Client: Which surface of the target does this minibinder cover? The target is the anti-CRISPR-associated protein Aca2 from Gammaproteobacteria.

Target sequence: MTHYELQALRKLLMLEVSEAAREIGDVSPRSWQYWESGRSPVPDDVANQIRNLTDMRYQLLELRTEQIEKAGKPIQLNFYRTLDDYEAVTGKRDVVSWRLTQAVAATLFAEGDVTLVEQGGLTLE

Starting binder: MASRRSRRRARRSRFRKHRRKRIAVIMFMMAVFIINKKYKNKGGDKGSDKEYYQELYEAIQDVMELFQELIQ

Consultant: It covers a mostly helical surface. The binder's arginine-rich opening loop and helix 1 face acidic target residues, including E69, E111 and D113. Its helix 2 runs along the target from E66 past M56 and Q49 to D26, while helix 3 meets target L60, S97 and L100. All structures and binding effects here come from computation, and none is a laboratory measurement.

Client: What do L66V and F67H do in trial 1?

Consultant: The variant is predicted to bind far worse than the start. In helix 3, binder L66 rests against target K92 and D94, and F67 against L60, S97 and L100. Valine is shorter and histidine more polar, so either might weaken that packing, but the variant cannot be placed reliably.

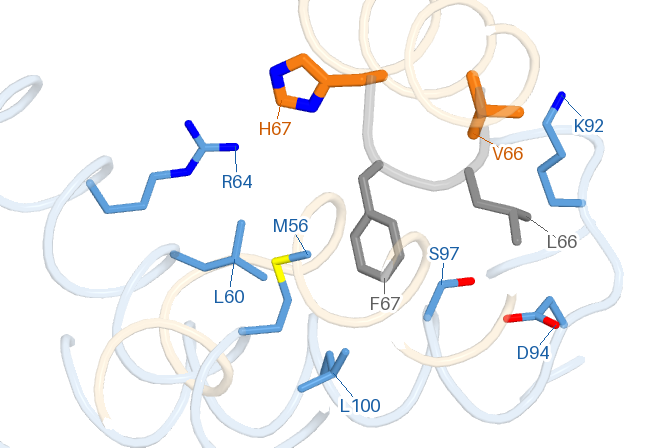
L66V and F67H on the earlier pose near target L60, K92 and L100, with old side chains gray, new ones orange and target residues blue. Only one of the repeated predictions is pictured each time, with dashes for its possible hydrogen bonds; the text follows the consensus of the predictions, so the two can differ.

Client: Trial 2 tries R11W and K37I.

Consultant: The predicted effect is negative. Binder R11 in helix 1 only grazes target Y58, while K37 in helix 2 hydrogen-bonds to the backbone of target R22 and E23. Isoleucine's side chain cannot make those bonds, though without a dependable pose the cause stays open.

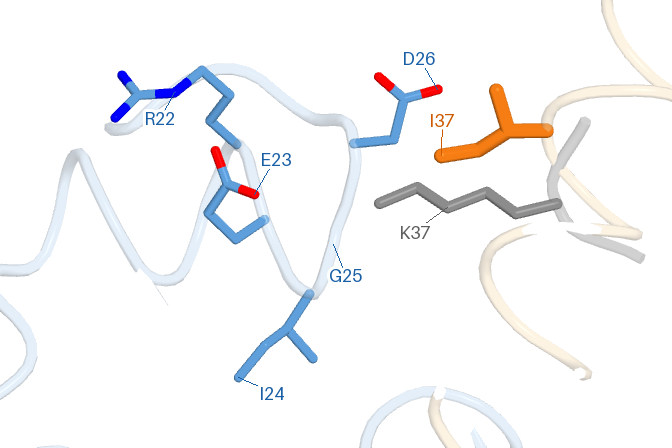
K37I on the earlier pose, beside target R22 and E23.

Client: What about M1Q with R22L in trial 3?

Consultant: That is computed to be strongly unfavorable. Binder M1 has no stable partner, and R22 in helix 2 lies against target Q59. Leucine may suit this polar, acidic neighborhood less well than arginine, but its contacts are unresolved.

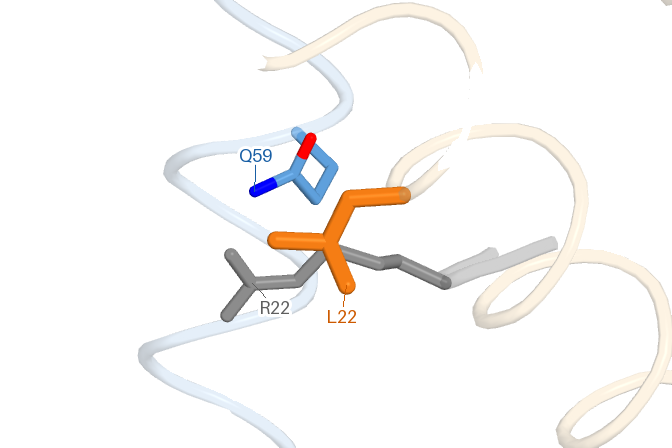
R22L beside target Q59.

Client: Trial 4 pairs R4L with R19D.

Consultant: The pair is predicted to be damaging. Binder R4 merely brushes the target around E111, but R19 in helix 2 forms salt bridges with target E62 and E66. No clear pose emerges; aspartate would plausibly turn that attraction into repulsion.

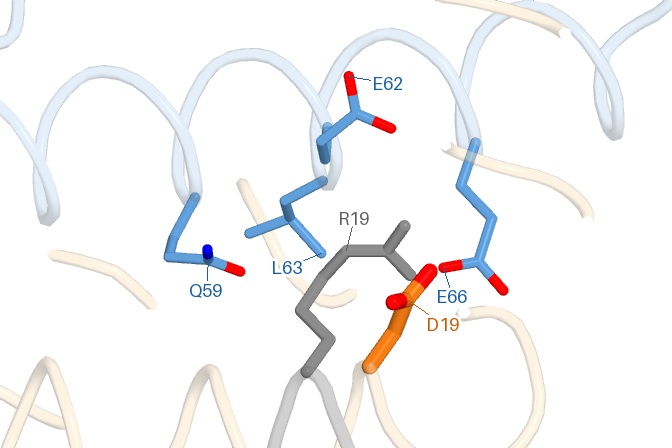
R19D with target E62, L63 and E66.

Client: And trial 5, with M1Q, I26T and K37I?

Consultant: It is predicted to bind much worse. Binder I26, midway along helix 2, sits against target N52, D55 and M56. Threonine offers less nonpolar surface, and K37's hydrogen bonds go too. The variant's placement is uncertain, and the effects cannot be separated.

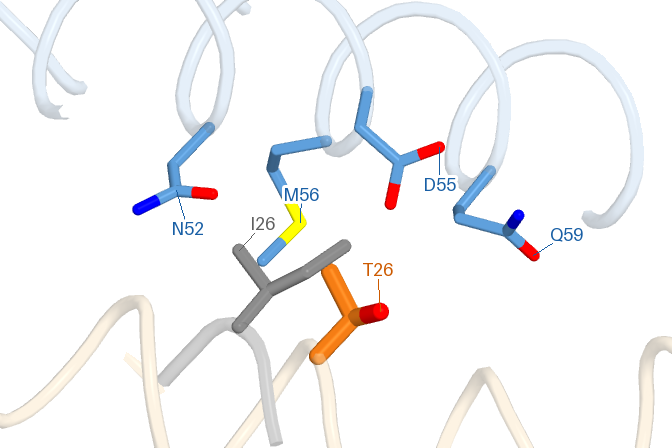
I26T among target N52, D55 and M56.

Client: Trial 6 combines F15T and K37I.

Consultant: The predicted effect is strongly negative. Binder F15 in helix 1 hardly reaches target Y58, and the lysine's bonds to the target backbone are again removed. With no trustworthy pose, these contacts do not explain the size of the drop.

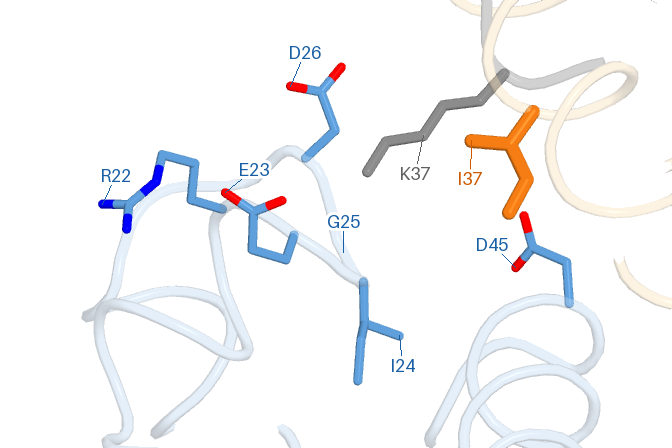
K37I on the earlier pose, near target E23, D26 and D45.

Client: How do R4H and F67D fare in trial 7?

Consultant: They are computed to be highly unfavorable. Binder R4 is peripheral, whereas aspartate at 67 would bring a charge against target L60 and L100. Burying a charge is costly, a likely explanation even though the new arrangement is unresolved.

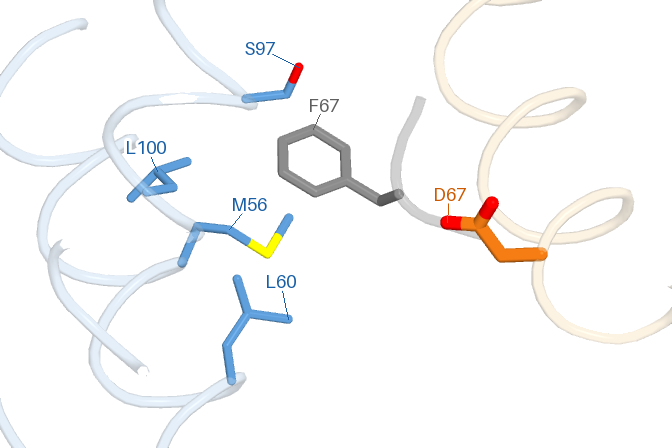
F67D on the earlier pose, facing target L60, S97 and L100.

Client: Trial 8 uses F67V and I71F.

Consultant: These are predicted to be very damaging. Both helix 3 positions stay hydrophobic, but valine may underfill the space by target L100, and phenylalanine may crowd target L63, where binder I71 rests. No reliable pose distinguishes those possibilities.

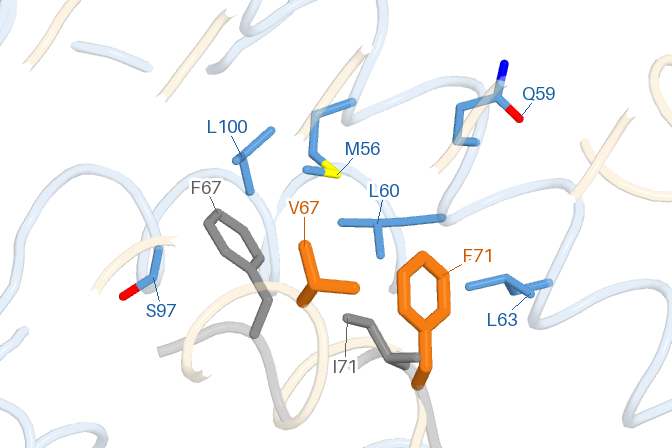
F67V and I71F on the earlier pose, with target L60, L63 and L100.

Client: What happens with R5S, M29S and F67R in trial 9?

Consultant: The variant is predicted to bind far worse. It gives up binder R5's salt bridge to target D113, shortens M29 beside target N52, and puts a charge in F67's largely nonpolar site. Any of these could contribute, and its position is unclear.

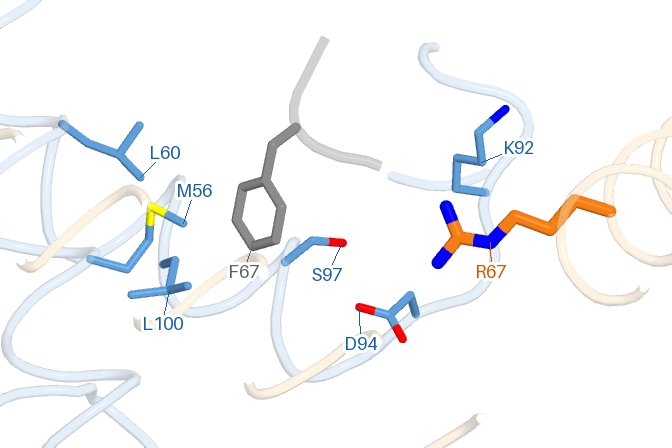
F67R on the earlier pose, near target L60, S97 and L100.

Client: Trial 10 brings R8P and R11I.

Consultant: The predicted effect is positive, and this replaces the start as the current lead. Binder R8 loses its salt bridge to target E111, R11 loses its slight contact with Y58, and neither replacement finds a steady partner. Farther along, binder M30 gains contact with target M56. The local contacts do not explain the benefit.

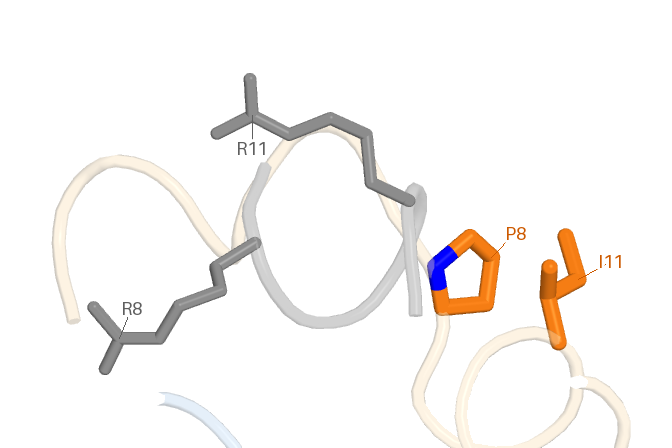
R8P and R11I, with the old binder on the new pose and no target residue close enough to draw.

Client: What do R22L and K37R do in trial 11?

Consultant: They are computed to be strongly unfavorable. In the current lead, binder R22 pairs with target D55 and touches Q59, while K37 bonds to target E23's backbone and lies against D26. Leucine cannot keep the salt bridge, and arginine may fit differently from lysine, though neither can be located with confidence.

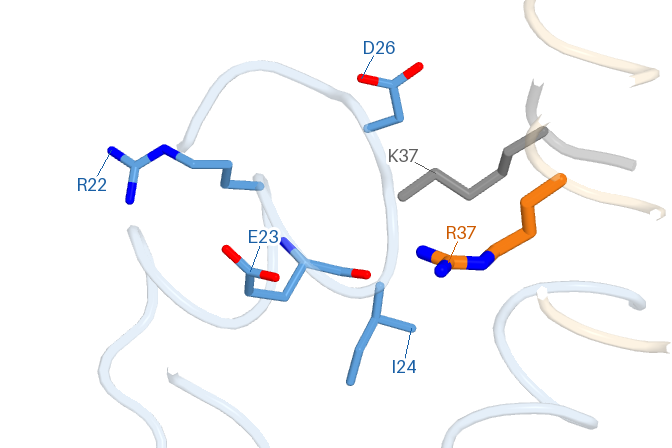
K37R on the earlier pose, beside target E23 and D26.

Client: Trial 12 tries M1Q and I71F.

Consultant: The predicted effect is strongly negative. Here binder M1 touches target P74, and I71 skims L60 and L63. Both variants containing I71F fare badly, suggesting the ring fits poorly, but neither isolates it or yields a clear pose.

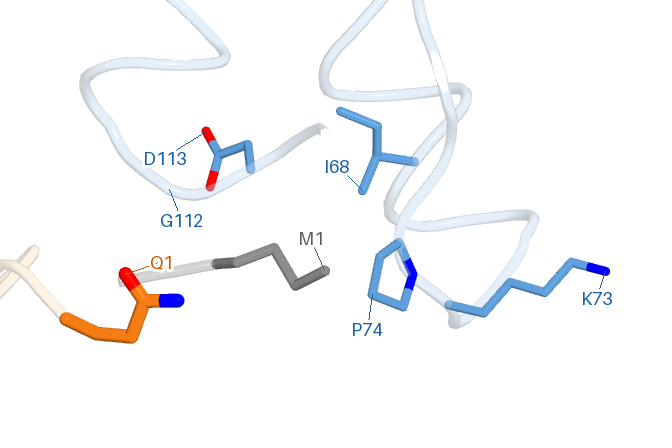
M1Q on the earlier pose, near target K73 and P74.

Client: And M30I, F33G and N41R in trial 13?

Consultant: Together they are predicted to be advantageous, so all three helix 2 substitutions join the current lead. Binder I30 keeps target L53, trades M56 for N52 and makes a backbone hydrogen bond with Q49. G33 gives up most of the ring's contact with target I24 and Q49. R41 turns a hydrogen bond with target D26 into a salt bridge. The gains may outweigh the lost packing, but no single substitution can take credit.

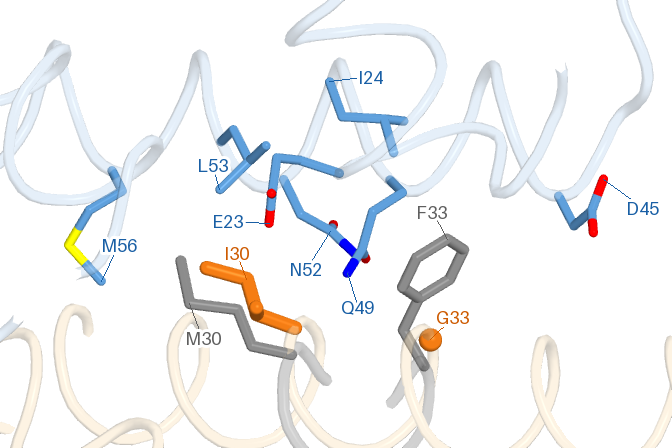
M30I and F33G with target I24, Q49, N52 and L53.

Client: Trial 14 combines I11W, I26T and K37I.

Consultant: It is predicted to bind much worse. The binder shifts, and position 26 leaves target D55 and M56 for Q59. I37 exchanges lysine's salt bridge with target D45 for packing against D45, N48 and Q49, while W11 makes only glancing contacts. Losing the hydrophobic hold on M56 may let the helix slide.

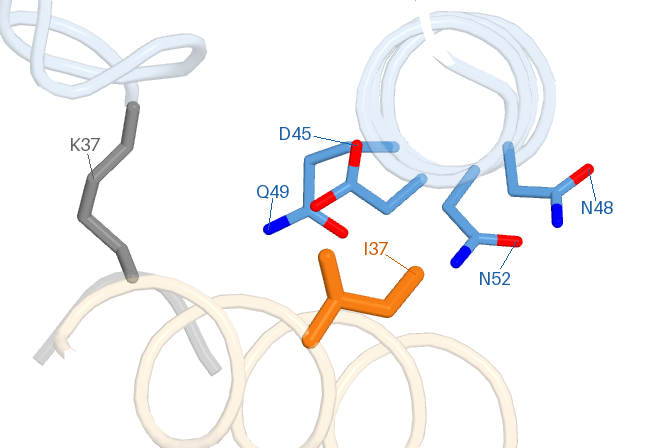
K37I near target D45, N48 and Q49, with the old binder on the new pose.

Client: What about R9E, L66E and F67V in trial 15?

Consultant: That set is computed to be unfavorable. In a shifted pose, binder E66 forms a salt bridge with target K92, but E9 loses arginine's bridge to D113, and V67 loses the ring's contacts with M56, S97 and L100. The new charge pair apparently cannot compensate.

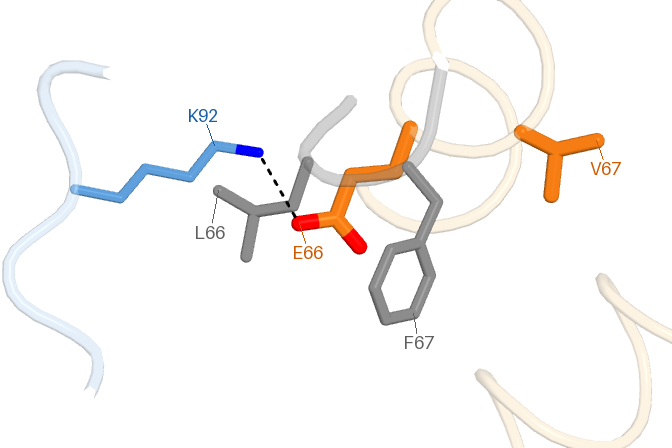
L66E and F67V with target K92, the old binder laid onto the new pose.

Client: Trial 16 pairs M1Q with K37I.

Consultant: This variant is predicted to bind better and becomes the current lead. Position 1 stays free of the target. Binder I37 settles against target D45 and Q49, while R41 takes over the salt bridge to D45, gives up its bridge to D26 and bonds to G25's backbone. The earlier K37I variants either lack R41 or also carry I26T, so isoleucine's value here may depend on its neighbors.

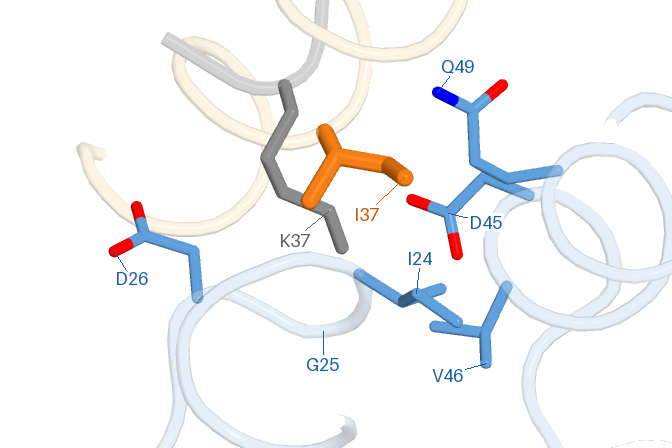
K37I among target D26, D45 and Q49.

Client: How do A2L and E69F fare in trial 17?

Consultant: They are computed to be favorable, and both are carried forward. Position 2 has no steady contact before or after. In helix 3, binder E69 only brushes target R64, T90 and K92, whereas F69 nestles against Y80, Y86, V89 and T90. A ring suits that aromatic, nonpolar patch and is the likelier cause, though it is not tested alone.

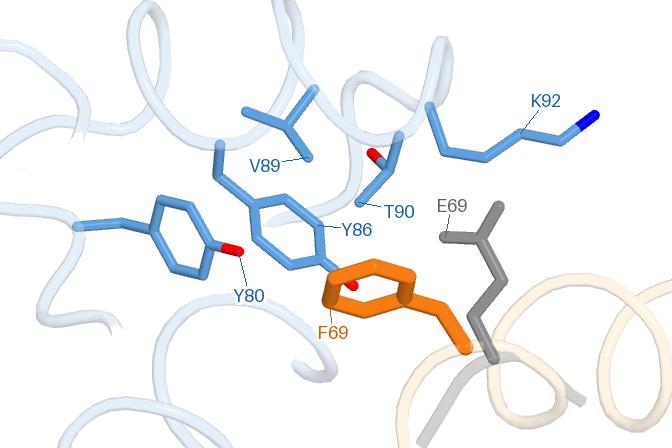
E69F with target Y80, Y86, V89 and T90.

Client: Trial 18 brings R22L, I26T and L66E.

Consultant: They are predicted to be severely damaging. The binder adopts a different pose: L22 loses target Q59, T26 moves from D55 and M56 to Q59 and L63, and E66 leaves K92 and D94 to pair with R64. As in trial 14, I26T accompanies a displaced binder, hinting that isoleucine helps hold the alignment.

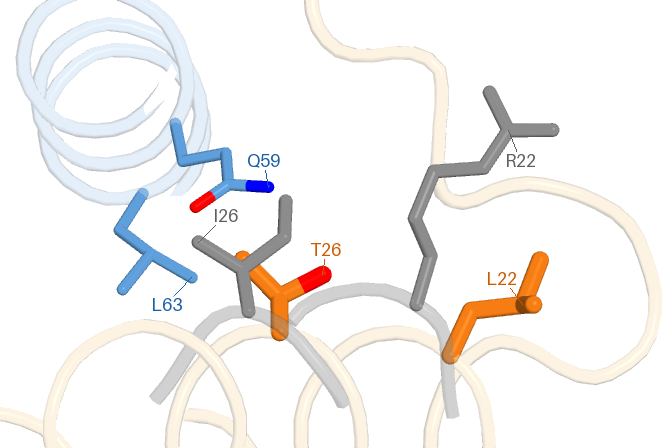
I26T and R22L near target Q59 and L63, with the old binder on the new pose.

Client: What do I37L and F69D do in trial 19?

Consultant: The predicted effect is strongly negative. Binder D69 leaves the tyrosine patch for a salt bridge with target R64 and a hydrogen bond with Q67. The pose shifts, and L37 keeps target Q49 but swaps D45 for V96. Lost aromatic packing probably matters, although leucine's different shape may contribute.

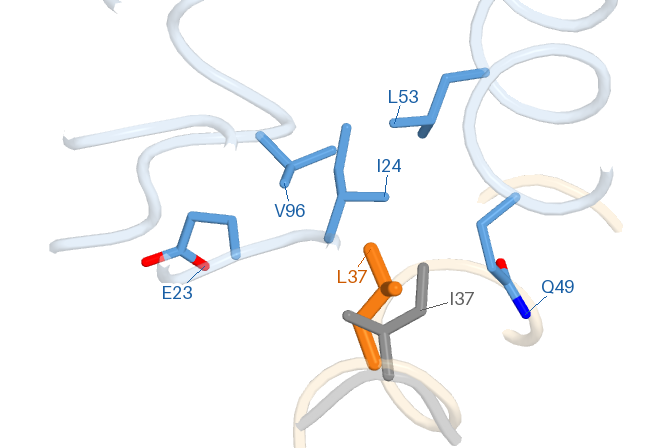
I37L near target Q49 and V96, with the old binder on the new pose.

Client: Which design is best overall?

Consultant: The one from trial 17, which is predicted to bind far better than the start, with a confidently modelled interface. It carries M1Q, A2L, R8P, R11I, M30I, F33G, K37I, N41R and E69F.

Final sequence: QLSRRSRPRAIRSRFRKHRRKRIAVIMFMIAVGIINIKYKRKGGDKGSDKEYYQELYEAIQDVMELFQFLIQ

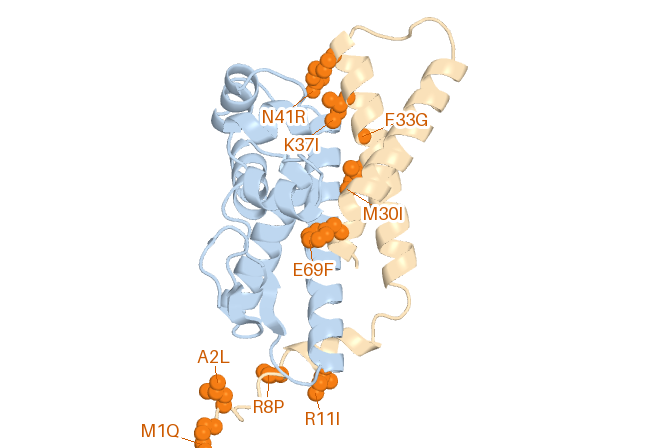
The final complex, with the target pale blue, the binder pale orange and side chains that differ from the start as orange spheres.

Client: So what does this target want from a binder?

Consultant: The predictions favor nonpolar packing flanked by positive charges. On helix 2, binder I23, I26 and I30 gather around target M56. Toward one end, R19 pairs with target E62 and E66, and R22 lies against Q59. Toward the other, I37 covers target D45 and Q49, with K40 and R41 supplying the charge for D45. On helix 3, they favor leucines at 66 and 70, and phenylalanines at 67, by target L100, and 69, by target Y80 and Y86.

They disfavor variants with smaller or more polar residues at binder 26 or 67, acids at 19, 66 or 69, leucine at 22, or phenylalanine at 71. Because every trial combines substitutions, these preferences are inferences, best supported where the pattern recurs, as at 22, 26 and 67.